# Mutations in a nanobody designed against a Dietzia timorensis PAS domain-containing protein

The target is a PAS domain-containing protein from Dietzia timorensis, and the sequence used may be a single domain of it. The site combines a helical surface, bearing both hydrophobic and charged side chains, with a neighbouring loop and strand.

Target sequence: MPMVVFNHQGVIIDVNDAFADVLGRLRGDLLGIPGRDLGFVNVESKLDDALLWLFAGVTESLSVCCQLTSGEGLPVWTEMHMSVSIGRDHSEVLAIVQDRTDEMWDSGSSRDFGS

Starting nanobody (VHH) sequence: QVQLVESGGGLVQAGGSLRLSCAASGNLGGKIAVGWYRQTPGSQRELVATIWRSRGIYAGNTNYVDSVKGRFTISGDNAKNTVYLQMSSLKPEDTAVYYCNLQRLDDRTGTLYSYWGQGTQVTVSS

Predicted complex (target, then binder):
């Protein structure tokens, strides 16, 4: 199950192998970068919006459809299920990521994958 | 599905004022955040101001970028489903295309949706 963890500043502090495989990127290349840097270059990232809602405390969890960028620069269409987790020192966000790229190509999702 | 229409842009001299409007229609259920963003050619969109709507009411919880604080005011009219940006003491550096963004959290599914208007040009001459 692809998973990624963001800190209070929206920076990636942990990923599992399944998430790295979804993006075709190395774990070491993902750690320490802002989550917004995962977005596809020409599409506004909804990830920053989702993190804003969660860290503002408006909700404890949400789902968002995000277009991410693979290690080869190609779009990866994801649905992220995100929840606030309280660490010892700081709040964190755990995202469970579903790769929806095949569904986007086959049916054209009615969800908000980009504009 | 939500549709947004911005209006109120135009040409104004430095020190002048404009009021932008963002009229929303469609499915406005759930929790809503409306933001104004602005963009100049070659740059990323910059968040300018946000306002939250809960239980059908635009109440409190406004935020502004430092460069517009004290000059711009964001507000909402619940009856018209319209959010305004009152811009005062305008400067040439405020020249940009202004975009309305509406984010809606569906209370049933927990899905966060985001919608954009087409933009309205604001030009501040020196």
């Amino acid at each position: 199950m692809p998973m990624v963890v963001f800190n209070h500043q929206g920076v990636i502090i942990d990923v599992n192998d399944a998430f790295a495989d979804v993006l075709g990127r190395l774990r070491g290349d993902l750690l320490g970068i802002p989550g917004r840097d995962l977005g596809f270059v020409n599409v506004e990232s909804k990830l920053d919006d989702a993190l804003l809602w969660l860290f503002a405390g408006v909700t404890e969890s949400l789902s968002v459809c995000c277009q991410l960028t693979s290690g080869e620069g190609l779009p990866v269409w994801t649905e992220m299920h995100m929840s606030v987790s309280i660490g010892r020192d700081h709040s964190e966000v755990l995202a469970i990521v579903q790769d929806r790229t095949d569904e986007m190509w086959d049916s054209g999702s009615s969800r908000d994958f980009g504009s | 599905q939500v549709q947004l229409v911005e209006s109120g842009g135009g040409l104004v001299q430095a020190g002048g004022s404009l009021r932008l409007s963002c009229a929303a229609s469609g499915n406005l259920g759930g929790k809503i955040a409306v933001g104004w963003y602005r963009q100049t050619p070659g740059s990323q969109r910059e968040l300018v101001a946000t306002i939250w709507r809960s239980r059908g009411i635009y109440a409190g919880n406004t935020n502004y970028v430092d460069s517009v604080k004290g000059r711009f005011t964001i507000s909402g009219d619940n009856a018209k489903n319209t959010v305004y940006l009152q811009m005062s003491s305008l400067k040439p550096e405020d020249t940009a295309v202004y975009y309305c963004n509406l984010q809606r959290l569906d209370d049933r599914t927990g899905t966060l949706y985001s919608y954009w208007g087409q933009g309205t040009q604001v030009t501040v001459s020196s």

All structures and binding effects described here are computational predictions, with no experimental measurement behind them. Numbering is sequential along each chain and follows no antibody scheme.

In the starting design, binder Lys31, Ala33, Trp52, Gln103, Leu105 and Leu112 gather around target Trp53. In the binder's CDR3 loop, Gly110 and Leu112 also form backbone hydrogen bonds with the target strand at Ser63. Each design is compared with the parent sequence, meaning the best one so far.

## Design 1: Thr111His

Thr111His is predicted to boost binding. Threonine at this CDR3 position only grazes target Ser63, whereas histidine hydrogen-bonds to it and rests against both Ser63 and Val64. Binder Lys31 also gains contact with target Val58. Fuller engagement of the strand probably explains the gain, and His111 enters the parent sequence.

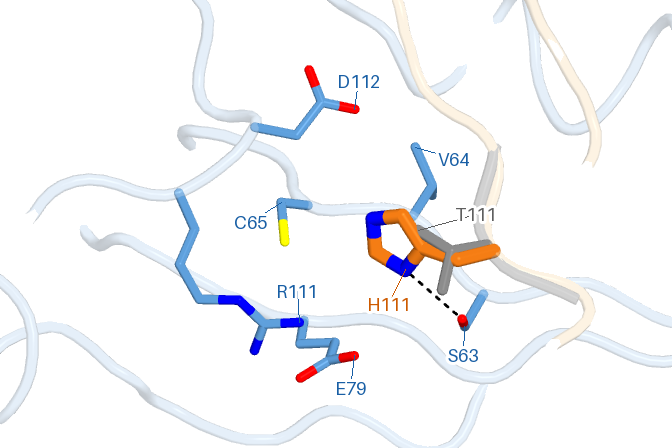
Thr111His, with the old side chain in gray, the new one in orange, and target residues including Ser63, Val64 and Cys65 in blue. Dashes in these pictures mark polar contacts in a single prediction; the discussion ignores those that don't recur across predictions.

## Design 2: Ile32Ala

The Ile32Ala design is expected to be a weaker binder and is set aside. Either side chain at this CDR1 position makes only marginal contact with target Trp53. However, the pose shifts, separating binder Lys31 from target Val58 and ending the packing of binder His111 against target Ser63. Isoleucine may help indirectly by supporting the loop's shape.

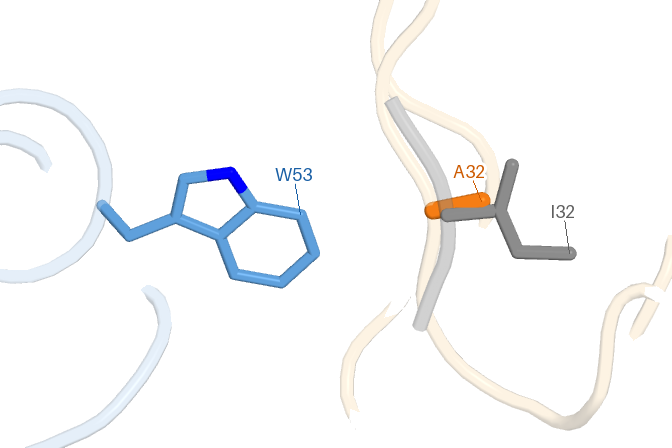
Ile32Ala beside target Trp53.

## Design 3: Ser114Gly

Ser114Gly leaves predicted binding about the same, and serine stays. Glycine gives up this CDR3 residue's contact with target Lys46 but preserves its backbone hydrogen bond to target Asp112, suggesting that the serine side chain contributes little.

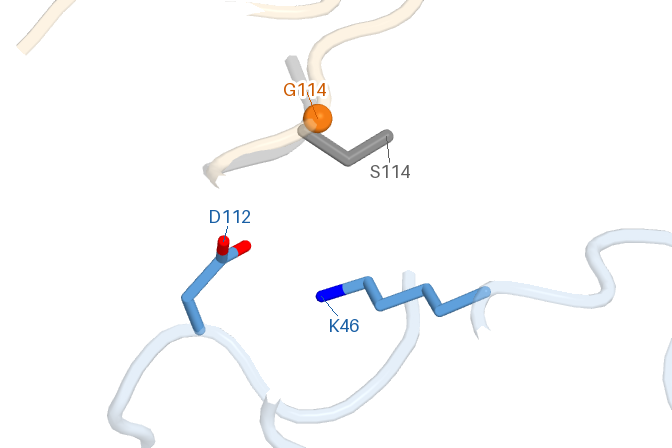
Ser114Gly with target Lys46 and Asp112.

## Design 4: Leu112Phe

Leu112Phe is predicted to diminish binding sharply and is not adopted. The CDR3 leucine lies between helix and strand, against target Ala50, Trp53, Leu62 and Val64. Phenylalanine retains these contacts and adds target Asp49, but the pose moves and binder His111 loses its hydrogen bond to target Ser63. The larger ring appears to be accommodated at its neighbour's expense.

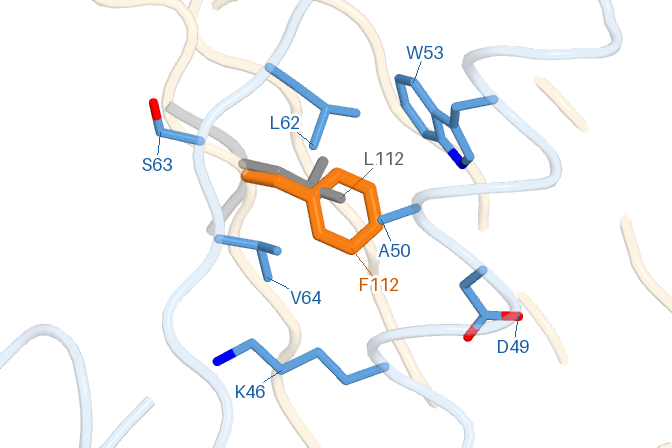
Leu112Phe among target Asp49, Ala50, Trp53, Leu62, Ser63 and Val64.

## Design 5: Leu105Ala and Tyr113His

With Leu105Ala and Tyr113His in CDR3, the nanobody is far less likely to bind, by the model. In the parent sequence, which stands, Leu105 contacts target Trp53 and Thr59, and Tyr113 contacts target Asp112. The variant cannot be placed reliably, so its contacts are unknown. Loss of hydrophobic cover over Trp53 is a plausible cause, but the two mutations cannot be separated.

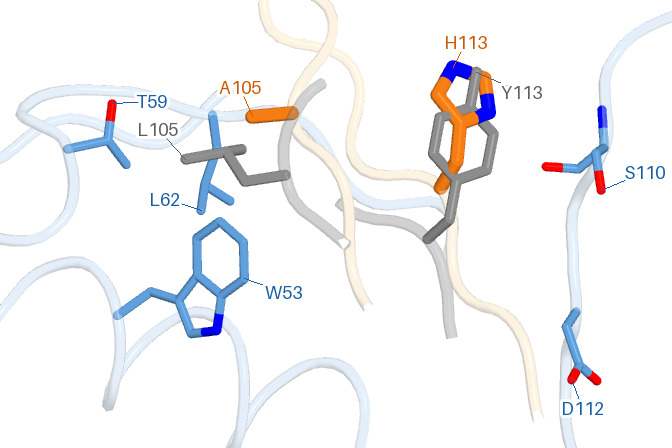
Leu105Ala and Tyr113His with target residues including Trp53, Thr59 and Asp112.

## Design 6: Gly110Asn and His111Gln

The design combining Gly110Asn and His111Gln is expected to be a stronger binder. Asn110 keeps glycine's backbone pairing with target Ser63 and adds hydrogen bonds to the backbone and side chain of target Ser61. Gln111 still touches Ser63 but lacks histidine's hydrogen bond and Val64 contact, and binder Lys31 leaves target Val58. The new bonds along the strand may outweigh these losses, although neither mutation is tested alone. Both are carried forward.

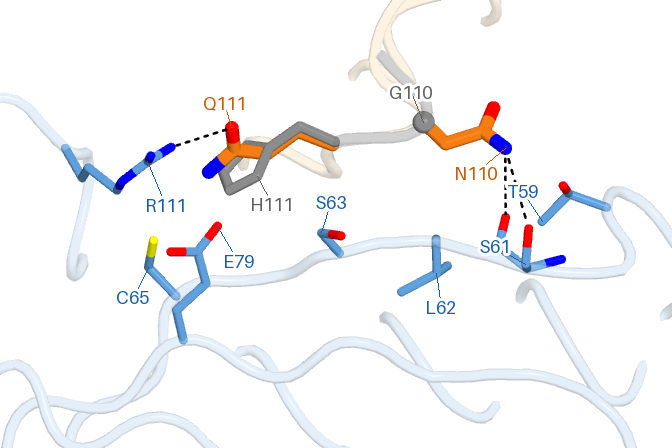
Gly110Asn and His111Gln with target residues including Ser61, Leu62 and Ser63.

## Design 7: Thr50Ile

Thr50Ile makes the nanobody more likely to bind, by the model, and joins the parent sequence. The CDR2 threonine has no consistent target partner, while isoleucine reaches target Leu52. Binder Trp52 gains contacts with target Leu52 and Ala56, and framework Tyr37 hydrogen-bonds to target Asp49. Replacing a hydroxyl with hydrocarbon probably extends the hydrophobic patch facing the helix.

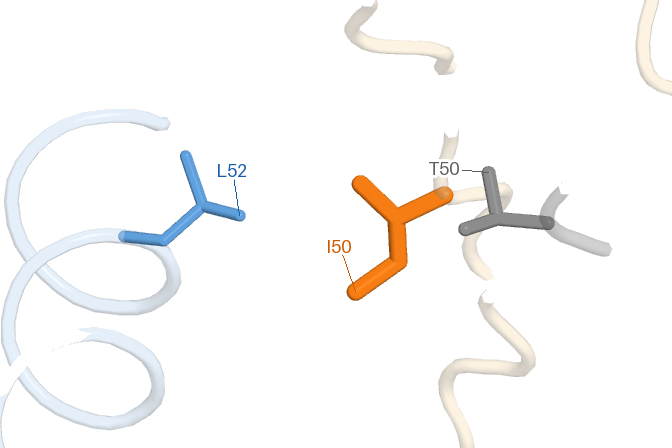
Thr50Ile beside target Leu52.

## Design 8: Trp52Ala

Trp52Ala is predicted to diminish binding greatly, so tryptophan remains. Its broad ring in CDR2 spans target Leu52, Trp53, Ala56 and Val58, and with alanine no dependable arrangement of the complex emerges. A methyl group presumably covers too little of this nonpolar surface.

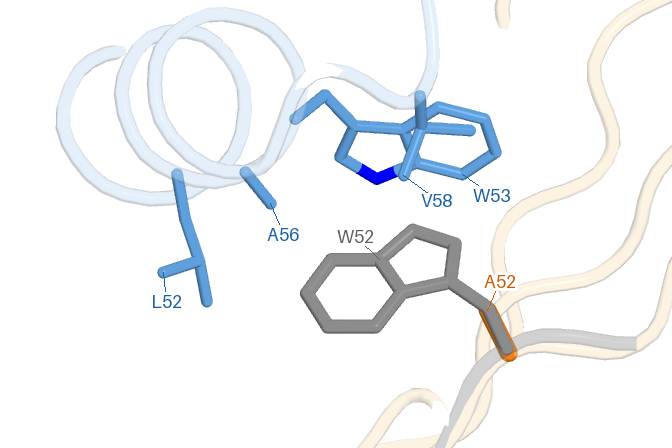
Trp52Ala, overlaid on the parent sequence's pose, with target Leu52, Trp53, Ala56 and Val58.

## Design 9: Gln103Leu and Tyr113Lys

Together, Gln103Leu and Tyr113Lys are expected to give a much weaker binder, and neither is kept. In CDR3, leucine sits against target Asp49 and Trp53 as glutamine does, but cannot supply the hydrogen bond to Trp53. Binder position 113 stays peripheral, with lysine just brushing target Asp112. The bond from binder Tyr37 to target Asp49 disappears, as does the packing of binder Ile50 and Gln111. Losing the glutamine amide may be responsible, though lysine could contribute.

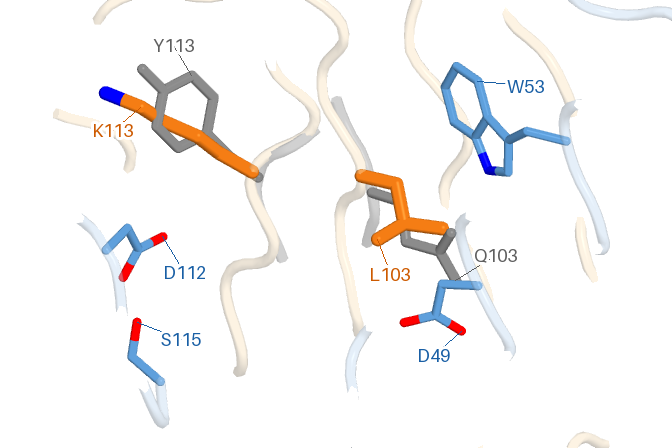
Gln103Leu and Tyr113Lys with target Asp49, Trp53, Asp112 and Ser115.

## Design 10: Leu112Phe

In the current parent sequence, Leu112Phe is predicted to boost binding and is retained. Leucine here contacts target Asp49, Ala50 and Trp53. Phenylalanine adds target Lys46, Leu62 and Val64 while preserving the backbone bond to Ser63, and binder Ser114 also meets Lys46.

This reverses the result of design 4. The binder has since acquired Ile50, Asn110 and Gln111, which may let the ring bridge helix and strand without disturbing the pose. Which of them matters is unresolved.

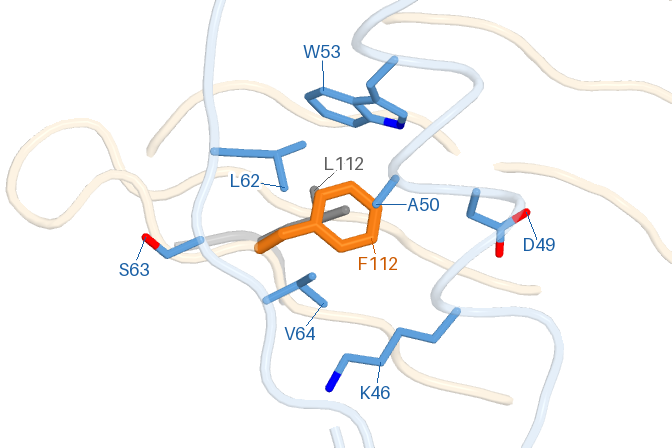
Leu112Phe among target Lys46, Asp49, Ala50, Trp53, Leu62 and Val64.

## Design 11: Asn110Ser and Phe112Tyr

By the model, the design with Asn110Ser and Phe112Tyr is much less likely to bind, and it is dropped. Serine loses both of asparagine's hydrogen bonds to target Ser61. Tyrosine retains most ring contacts but not target Asp49, which also loses a hydrogen bond from binder Gln103, and binder Ser114 parts from target Lys46. Serine may be too short, the tyrosine hydroxyl may fit poorly, or both.

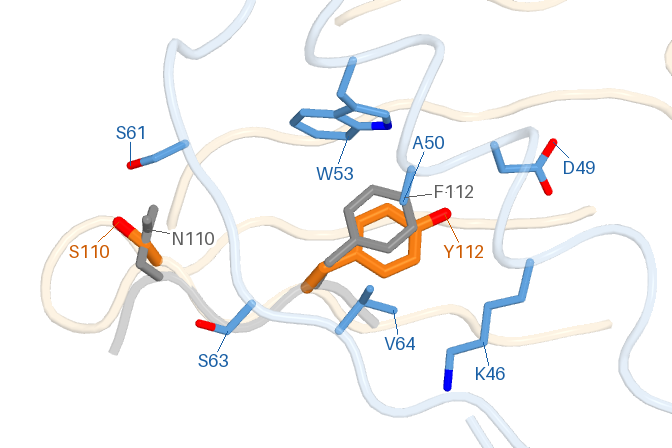
Asn110Ser and Phe112Tyr with target residues including Lys46, Asp49, Trp53 and Ser61.

## Design 12: Ala33Leu

Ala33Leu is predicted to diminish binding markedly, leaving the parent sequence unchanged. Both CDR1 side chains touch target Trp53. With leucine, however, binder Trp52 loses target Leu52 and Trp53, and binder Tyr37 no longer bonds to target Asp49. The added bulk probably crowds its neighbours away from the helix.

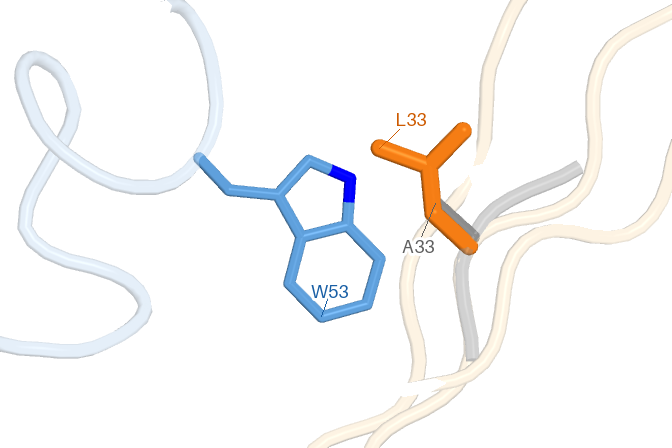
Ala33Leu beside target Trp53.

## Design 13: Trp52Phe and Gln111Leu

The design with Trp52Phe and Gln111Leu is expected to bind about as well as the parent sequence and does not replace it. Phenylalanine keeps target Trp53 and Val58 but loses Leu52. Leucine still lies against target Ser63, without the hydrogen bond that glutamine now makes to that residue's backbone. Unless opposing effects cancel, a smaller aromatic ring suffices at binder position 52 and the glutamine bond is dispensable.

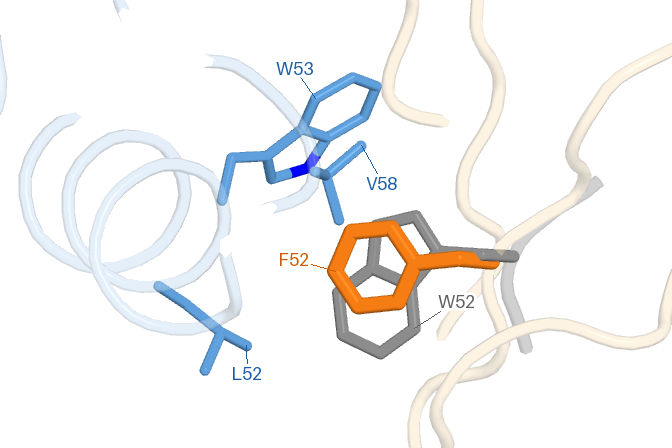
Trp52Phe with target Leu52, Trp53 and Val58.

## Design 14: Ser114Phe and Tyr115Gly

Ser114Phe with Tyr115Gly is expected to yield a far weaker binder, and both CDR3 mutations are discarded. Phenylalanine adds target Asp49 to serine's Lys46 contact, but binder Phe112 loses Lys46. Glycine removes tyrosine's contact with target Ser115. A new hydrogen bond from binder Lys31 to the backbone of target Val58 evidently does not compensate. Competition between the rings and a more flexible loop are both possible causes.

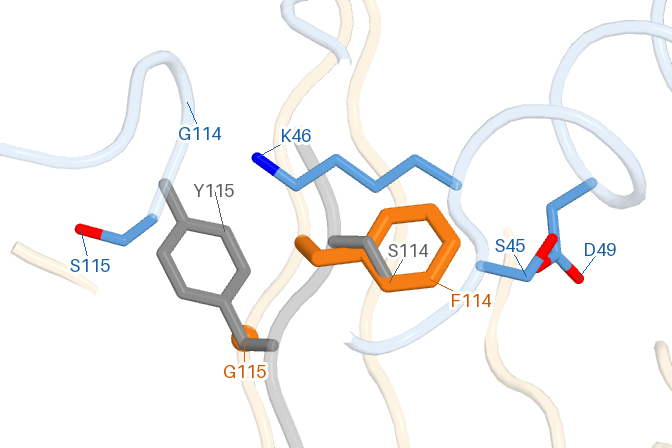
Ser114Phe and Tyr115Gly with target residues including Lys46, Asp49 and Ser115.

## Design 15: Arg104Val

Arg104Val has essentially no effect on predicted binding and is not carried forward. The CDR3 arginine only skims target Trp53, and valine makes no stable contact. Binder Gln111 loses its bond to the backbone of target Ser63, and binder Tyr115 loses target Ser115, suggesting that these interactions are minor.

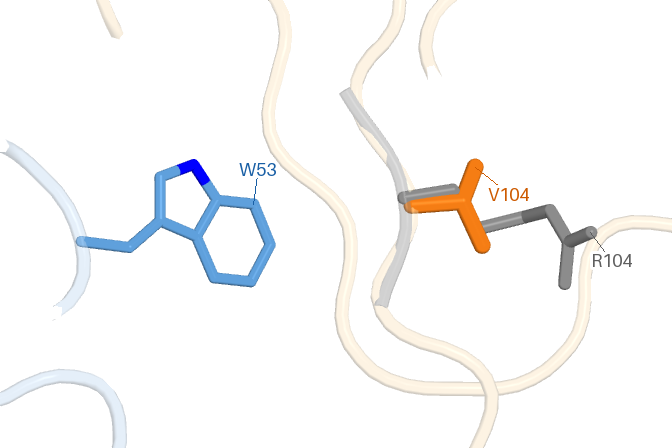
Arg104Val beside target Trp53.

## The resulting sequence

Design 10 is the best overall and is expected to be a much stronger binder than the starting nanobody, with a confidently predicted interface. Its net mutations are Thr50Ile, Gly110Asn, Thr111Gln and Leu112Phe.

Final sequence: QVQLVESGGGLVQAGGSLRLSCAASGNLGGKIAVGWYRQTPGSQRELVAIIWRSRGIYAGNTNYVDSVKGRFTISGDNAKNTVYLQMSSLKPEDTAVYYCNLQRLDDRTNQFYSYWGQGTQVTVSS

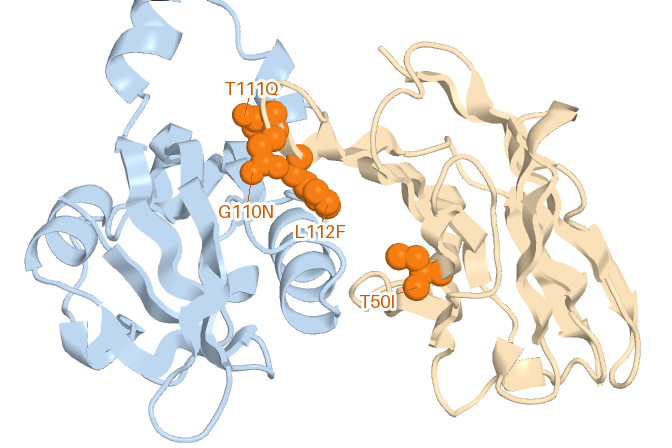
The whole final complex, with the target in pale blue, the binder in pale orange, and side chains that differ from the start as orange spheres.

## What the target wants from a binder

The predictions favor a largely hydrophobic enclosure around target Leu52, Trp53 and Val58. On the binder, this means an aromatic ring at 52, isoleucine at 50 and a small residue at 33. Binder Leu105 and the hydrogen-bonding Gln103 complete the enclosure, though evidence for their importance comes from paired mutations.

Along the target strand, the predictions favor backbone pairing from binder positions 110 and 112 to Ser63, with asparagine at 110 reaching target Ser61. Binder position 111 appears more permissive. Phenylalanine at 112 links helix and strand, but its benefit is seen only with binder Ile50, Asn110 and Gln111 present, so a rejected mutation can merit retesting once its surroundings change.

The binder changes to avoid, by the model, are added bulk at 33 and truncation to alanine at 32 or 52. Also disfavored, as pairs, are Leu105Ala with Tyr113His, Gln103Leu with Tyr113Lys, Asn110Ser with Phe112Tyr, and Ser114Phe with Tyr115Gly. Larger side chains appear to help where they reach more of the target without displacing the main contacts around them.